# Shaping a nanobody against an oxidoreductase domain

A leucine sits on a helix of the target, its greasy side chain flanked by an aspartate and an asparagine. The target is a Gfo/Idh/MocA-like oxidoreductase N-terminal domain-containing protein from a marine sediment metagenome.

Target: MLKVGIIGTGVIFDLNVLGYLNNNDGDITCLCNRTTEKAKSKIKQFNLDKNIRIYSDYKEMLDKEELDLIEILLPHHLHAEVTIYAAGKGVKAISVQKTHGFNTR

Starting nanobody: QVQLQESGGGLVAAGGSLRLSCAASGNSISNHLVGWYRQAPGKERELVASIFTDGRGLYADSVKGRFTISRDNAKNTVYLAMASLKPEDTAVYYCAAVDPYAPTKYPDPDDEPSYWGQGTQVTVSS

Predicted complex (target, then binder):
């Protein structure tokens, strides 16, 4: 089971998470959101594992967690910054929120 | 800059159908992710369906097979077609849109520029 960290738990998270939950090859082990109470509410709202660790700083999450996959559910202009930092931490894959298909066509 | 207005709610008998509309004004939502949420009295708001910019829809398990989300970018409108309605579908339905490409003052999605409608009541009688 792949270890998955999710960065961003706002409206973009809501609109993407149904696809993730329905077709899940990984286990969500941590969430990151600046307002941590919103991350906690998403655990309840989507019936996620209560043991998921919550961070307010994505760099701290990436430094402390050993992750296979990072889901970046943030506005587009933040993707490069997060991707560059995550690449330095040896994650196996980085996924960004779906607005259009990825390189599958 | 985007204002959303829901319409199409009302009272309907169990087994009936309604079609909700989420009309956007002020700017196009063709590049927006859009979702329908609902909130029943005494319950937390829940996501019912979402639609991507390419028209693909995702659904909560509670509505799969009964609800269909769609978009008409020429009319700047997103729809929720609801069929086989049940009393437990009774709620205020809200639409929300987010432009994932809009600049934001904050790096956190909690501060992402999202737009919400005021809601439309759906009441399903048994």
């Amino acid at each position: 089971m792949l270890k998955v960290g999710i960065i961003g738990t706002g409206v973009i998270f809501d609109l993407n998470v149904l696809g993730y939950l329905n077709n899940n090859d990984g286990d969500i082990t941590c969430l990151c959101n600046r307002t941590t109470e919103k991350a906690k509410s998403k655990i309840k709202q989507f019936n996620l594992d209560k043991n998921i660790r919550i961070y307010s700083d994505y760099k701290e999450m990436l430094d402390k967690e050993e992750l296979d996959l990072i889901e970046i559910l943030l506005p587009h202009h933040l993707h490069a910054e997060v991707t560059i930092y995550a690449a330095g931490k040896g994650v196996k894959a980085i996924s960004v929120q779906k607005t259009h298909g990825f390189n599958t066509r | 800059q985007v204002q959303l207005q829901e319409s199409g709610g009302g009272l309907v008998a169990a087994g009936g159908s309604l079609r909700l509309s989420c009309a956007a004004s002020g700017n196009s939502i063709s590049n927006h992710l859009v979702g329908w949420y609902r909130q029943a009295p005494g319950k937390e708001r829940e996501l019912v369906a979402s639609i991507f910019t390419d028209g693909r829809g995702l659904y909560a398990d509670s509505v799969k097979g009964r609800f269909t989300i769609s978009r008409d970018n020429a009319k700047n409108t997103v729809y929720l077609a609801m069929a086989s309605l049940k009393p437990e579908d009774t709620a205020v339905y809200y639409c929300a849109a987010v432009d994932p490409y809009a600049p934001t003052k904050y790096p956190d999605p909690d501060d992402e520029p999202s737009y919400w409608g005021q809601g439309t009541q759906v009441t399903v009688s048994s």

Every structure and outcome here is computed, and none has been tested experimentally. Numbering is sequential along each chain, and all changes are in the binder.

Initially, the binder's framework Leu47 and CDR2 Ser50 cover that leucine, target Leu15. CDR2 also reaches target Lys98, while CDR3 spreads across target Val11, Ile12 and the stretch from Leu74 to Leu78. This is our first working design, replaced only when another ranks better.

## Design 1

What does D54S + P100D + D108S + S114T do? It ranks worse, with no reliable pose. Binder Pro100 had a backbone hydrogen bond with target His76, which the rigid proline ring may help position.

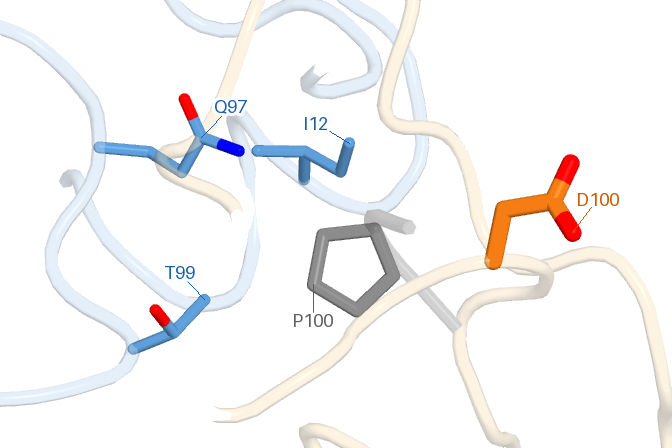
P100D overlaid on the earlier pose near target Ile12, Gln97 and Thr99, with the old side chain gray, the new orange and the target's residues blue. Throughout, dashed lines are the polar contacts of just the one model drawn; the text counts only contacts that most of the models share.

## Design 2

And R56K + T104Q? The pair is predicted to be harmless, with no gain, and is set aside. Binder Arg56 sat near the like charge of target Lys98, whereas lysine hydrogen-bonds to target Gly101's backbone. Binder Gln104 keeps target Pro75 but loses His77.

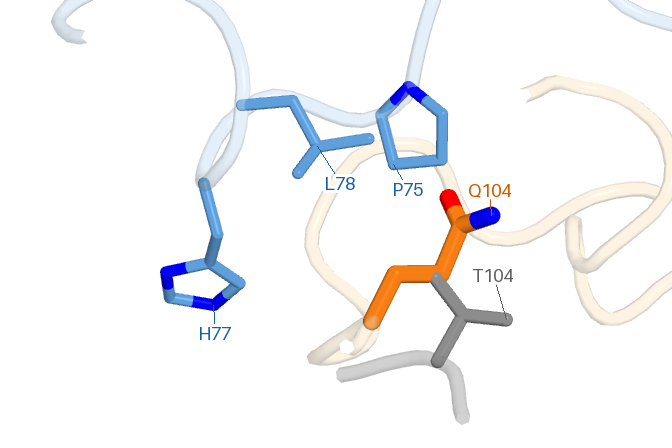
T104Q beside target Pro75, His77 and Leu78.

## Design 3

How does V98M + T104R + P107M + D110L fare? It ranks worse, and its placement is uncertain. Longer side chains may crowd CDR3, and leucine cannot keep binder Asp110's salt bridge to target Lys38.

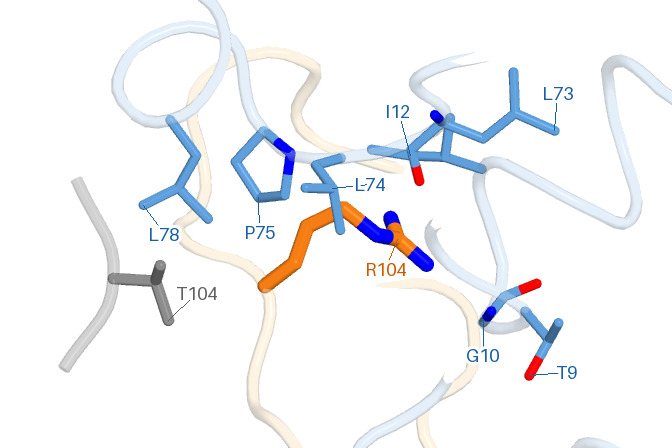
T104R overlaid near target Ile12, Leu74 and Pro75.

## Design 4

What about L33Y + T53D + T104Q + D110W? It ranks far better and becomes the working design.

In CDR1, Tyr33 trades leucine's contact with target Thr99 for packing against Ile12 and Leu15 and a hydrogen bond to Gln97. In CDR2, Asp53 replaces a hydrogen bond to target Thr99's backbone with a salt bridge to Lys98. In CDR3, Trp110 gives up polar links to target Thr35 and Lys38, lies against Ile12 and Pro75, and pairs backbones with Val11. Binder Gln104 again touches target Pro75.

The pose shifts, costing framework contacts with target Asp14 and Lys44. Aromatic packing and charge pairing plausibly outweigh that loss, though no single change can take the credit.

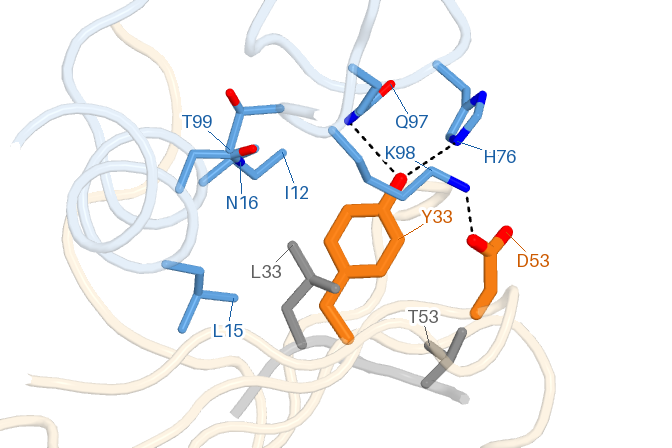
L33Y + T53D among target Ile12, Leu15, Gln97 and Lys98.

## Design 5

Where does Y33S + G35D + L58H + P109I land? It ranks far worse, without a dependable pose. Serine is probably too short to reach target Gln97 as tyrosine did, and binder Asp35 would bring charge near the oily target Leu15.

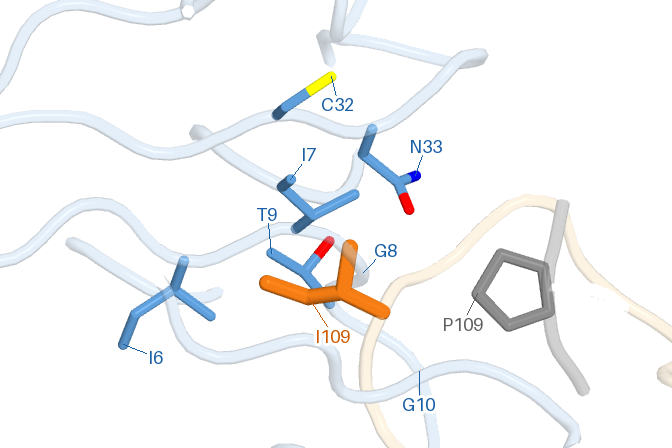
P109I overlaid near target Ile7, Gly8 and Cys32.

## Design 6

What follows from D54N + Y59R + Y106N + D108Y? A weaker binder is expected. Binder positions 54 and 108 lose salt bridges to target Lys98 and Lys38, respectively. The new tyrosine rests against target Cys32, Asn33 and Arg34, apparently too little compensation, while binder Arg59 and Asn106 only graze the surface.

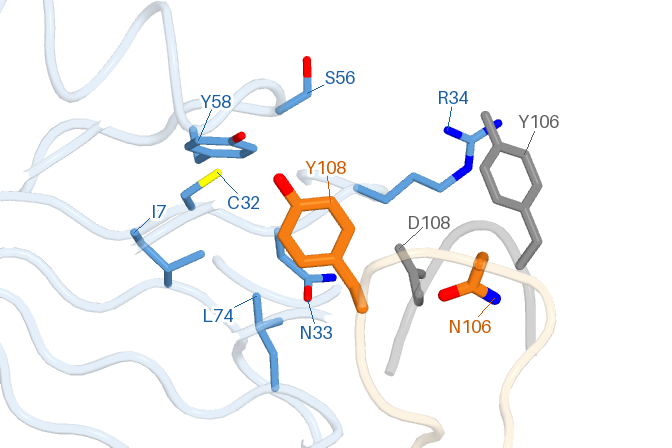
D108Y + Y106N near target Cys32, Asn33 and Arg34.

## Design 7

Does V98T + Y101K help or hurt? It is predicted to be very harmful, leaving no trustworthy pose. Binder Val98 lay against target Val11 and Leu15, and binder Tyr101 against target His76. A hydroxyl and a positive charge may suit that packing poorly.

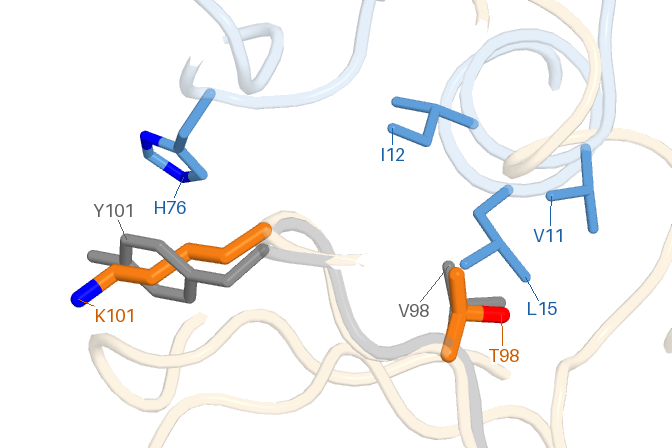
V98T + Y101K overlaid near target Val11, Leu15 and His76.

## Design 8

What happens with R56K + D111M? It ranks better and is carried forward as the working design. Binder Arg56 hydrogen-bonded to target Thr99's backbone; lysine bonds to that of Lys98 and lies against His100. Binder Met111 gives up a salt bridge to target Lys38 and merely brushes Pro75.

Elsewhere, binder Tyr37 regains target Asp14, while binder Tyr33 leaves target Ile12 and Leu15. Since R56K brought no gain in design 2, the benefit may depend on the shifted pose or on D111M.

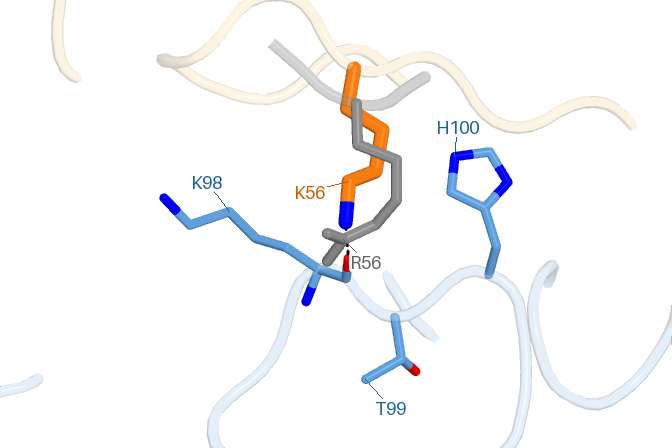
R56K beside target Lys98, Thr99 and His100.

## Design 9

How about G35W + K56T + G57Q + Q104L? This ranks far worse, with no settled placement. Both glycines sat at the edge of contact, near target Leu15 and His100, and may have little room to grow. Threonine also lacks binder Lys56's reach.

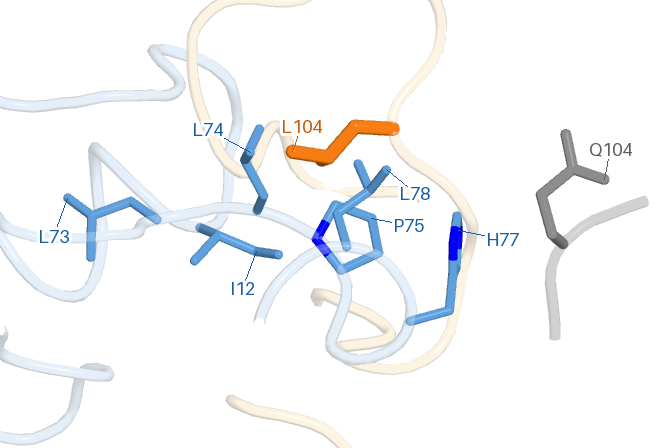
Q104L overlaid near target Pro75, His77 and Leu78.

## Design 10

What should we expect of S50Q + L58N? A much weaker binder is predicted, its pose unresolved. Binder Ser50 hydrogen-bonded to target Leu15's backbone, where glutamine may be too long. Asparagine probably offers less than leucine against target Leu18 and Gly19.

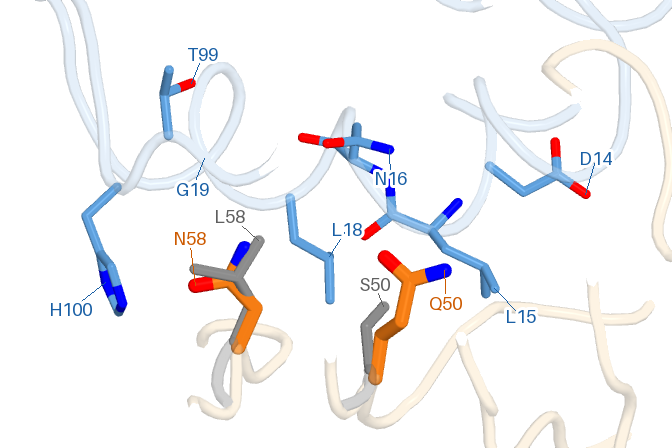
S50Q + L58N overlaid near target Leu15, Leu18 and Gly19.

## Design 11

And F52S + P109Q? The pair ranks far worse and cannot be placed reliably. Binder Phe52 spanned target Leu15, Asn16 and Lys98, an area serine is unlikely to cover. Losing binder Pro109 may also loosen its backbone bond to target His77.

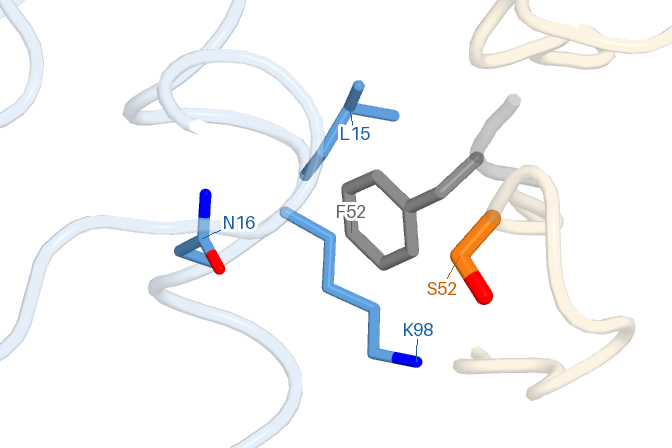
F52S beside target Leu15, Asn16 and Lys98.

## Design 12

How does S50Q + D99N compare? It ranks far worse, with no convincing pose. Binder Asp99 had no consistent target contact, so suspicion falls again on replacing the small serine against target Leu15, although the aspartate might support CDR3's shape.

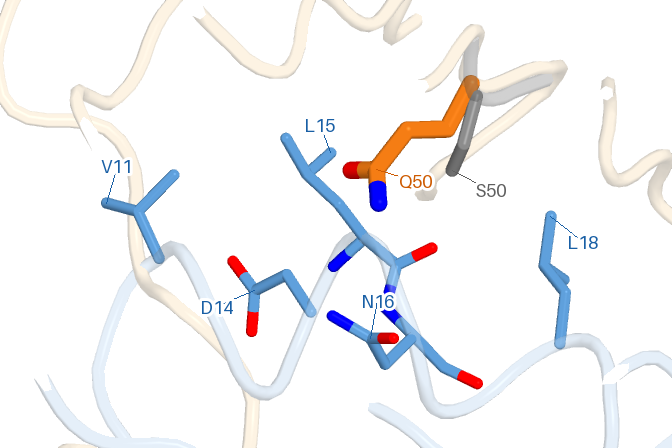
S50Q overlaid near target Asp14, Leu15 and Leu18.

## Design 13

What comes of L58F + P100N? The changes are predicted to be very harmful, and the pose is uncertain. Phenylalanine may be too bulky against the target helix at Gly19, or losing proline may unsettle the backbone pairing with target His76.

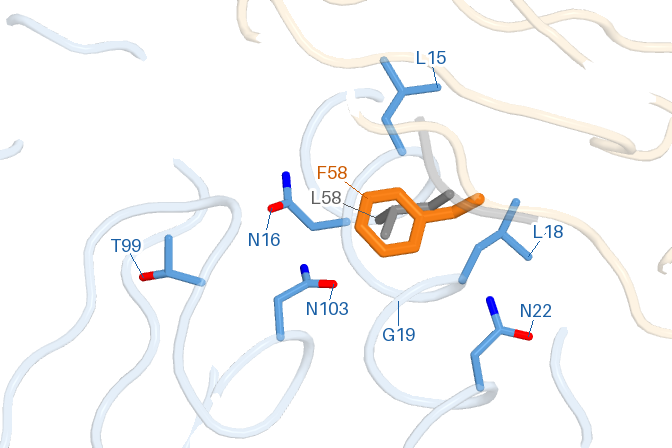
L58F beside target Asn16, Leu18 and Gly19.

## Design 14

What does Y33I + W110D bring? A far weaker binder is expected, with no credible placement. In the working design, binder Trp110 nestles among target Ile7, Cys32, Asn33, Arg34, Leu74 and Leu78, a largely nonpolar pocket that seems ill suited to aspartate. Isoleucine also cannot supply tyrosine's hydrogen bond to target Gln97.

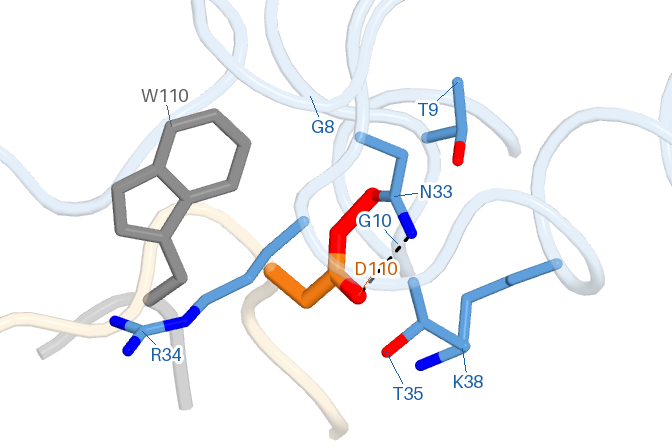
W110D near target Asn33, Arg34, Thr35 and Lys38.

## Design 15

Where does G35N + S50D + F52A + S114N fall? It ranks far worse and finds no dependable pose. The first three changes surround target Leu15, adding polarity and removing a ring, which probably leaves that leucine poorly covered.

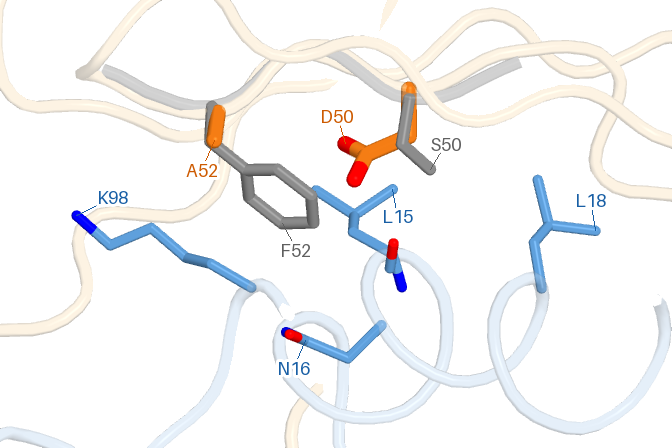
S50D + F52A overlaid near target Leu15, Asn16 and Lys98.

## Design 16

What is the effect of V34I + Y59K? It ranks worse. Binder position 34 still brushes target Leu15, and binder position 59 keeps its backbone bond to target Asn22, so these contacts do not explain the result. Framework contacts lost with target Asp14, Lys44 and Phe46 suggest an indirect effect.

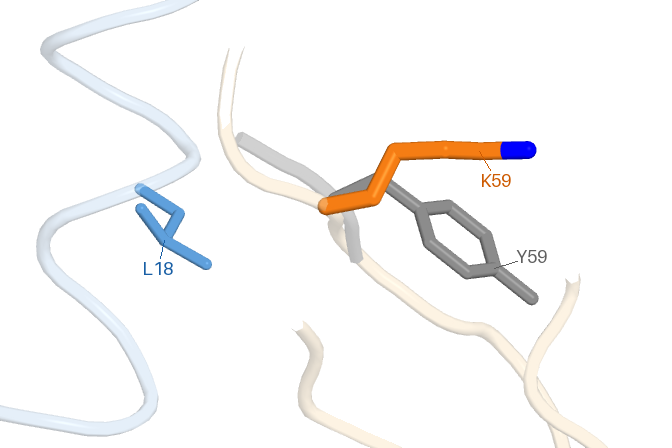
Y59K beside target Leu18.

## Design 17

How does Y33L + F52K + Q104V + W110D turn out? It is expected to be a much weaker binder. Binder Leu33 touches target Ile12 and Leu15 but loses Gln97, and binder Lys52 only skims target Asn16.

Binder Asp110 leaves the pocket for hydrogen bonds to target Asn33 and Thr35 and a salt bridge to Lys38, while binder Val104 adds contact with target Pro75. These gains apparently cannot replace three aromatic side chains.

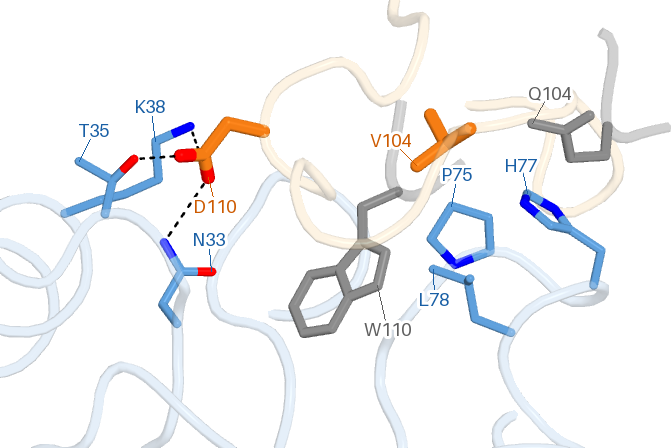
Q104V + W110D near target Thr35, Lys38 and Pro75, with the old binder overlaid on the new pose.

## Design 18

What of S50D + F52V + G57L + Y59H? This CDR2 set ranks far worse, its placement unclear. Charge beside target Leu15 and loss of the phenylalanine ring are plausible causes, as in design 15.

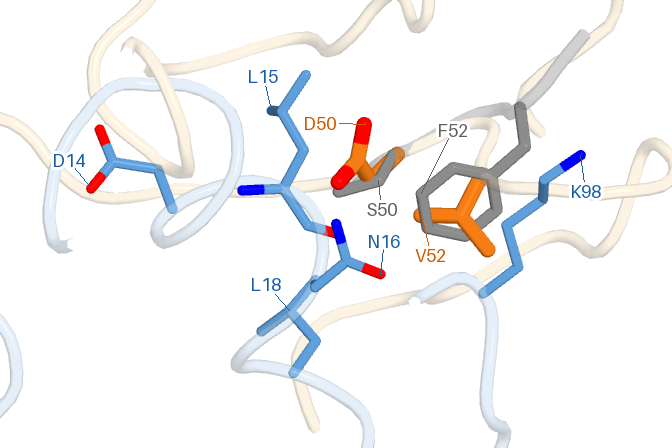
S50D + F52V overlaid near target Asp14, Leu15 and Lys98.

## Design 19

And F52N + G57A + L58F + W110D? The combination is predicted to be very harmful, with no reliable pose. It removes the rings facing both target Leu15 and the Leu74 pocket, probably undermining two separate patches at once.

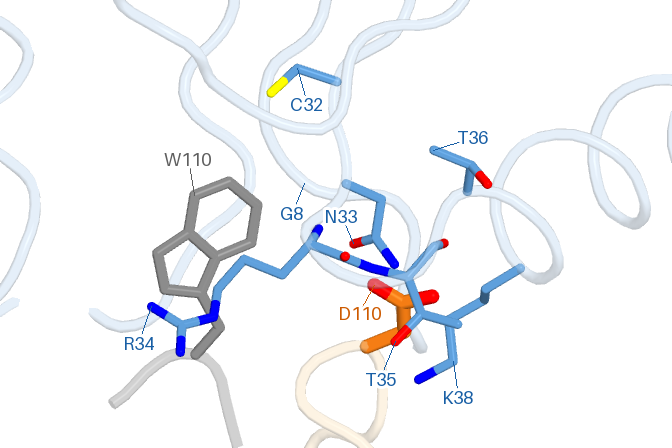
W110D overlaid near target Cys32, Asn33 and Arg34.

## What this target wants

The best overall is design 8, carrying L33Y + T53D + R56K + T104Q + D110W + D111M. It ranks far better than the start, with moderate confidence in its predicted interface.

Final nanobody: QVQLQESGGGLVAAGGSLRLSCAASGNSISNHYVGWYRQAPGKERELVASIFDDGKGLYADSVKGRFTISRDNAKNTVYLAMASLKPEDTAVYYCAAVDPYAPQKYPDPWMEPSYWGQGTQVTVSS

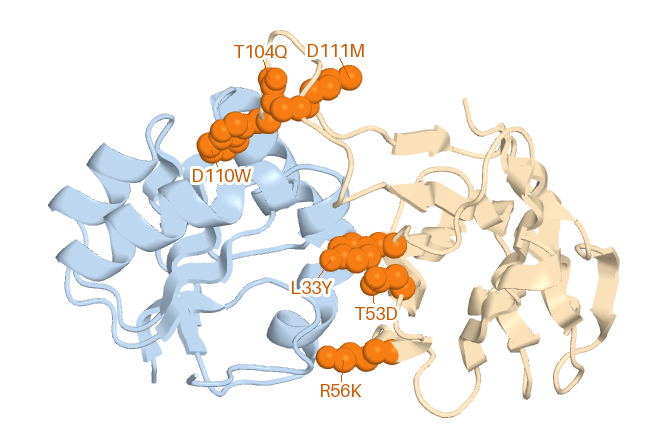
The final complex, with the target pale blue, the binder pale orange and side chains that differ from the start as orange spheres.

The predictions favor aromatic side chains at three binder positions: Tyr33 bonding to target Gln97, Phe52 over target Leu15, and Trp110 in the pocket lined by target Leu74 and Leu78. Along the target helix, they favor the binder's small Ser50 and aliphatic Leu58 and Val98. Target Lys98 is met by an acid at binder position 53 and, at its backbone, by binder Lys56, while binder Pro100 and Tyr101 hold target His76.

They disfavor stripping those rings, putting charge or extra bulk at binder positions 35 and 50, and replacing binder Pro100 or Pro109. Because every design combines changes, each preference remains an inference about its position.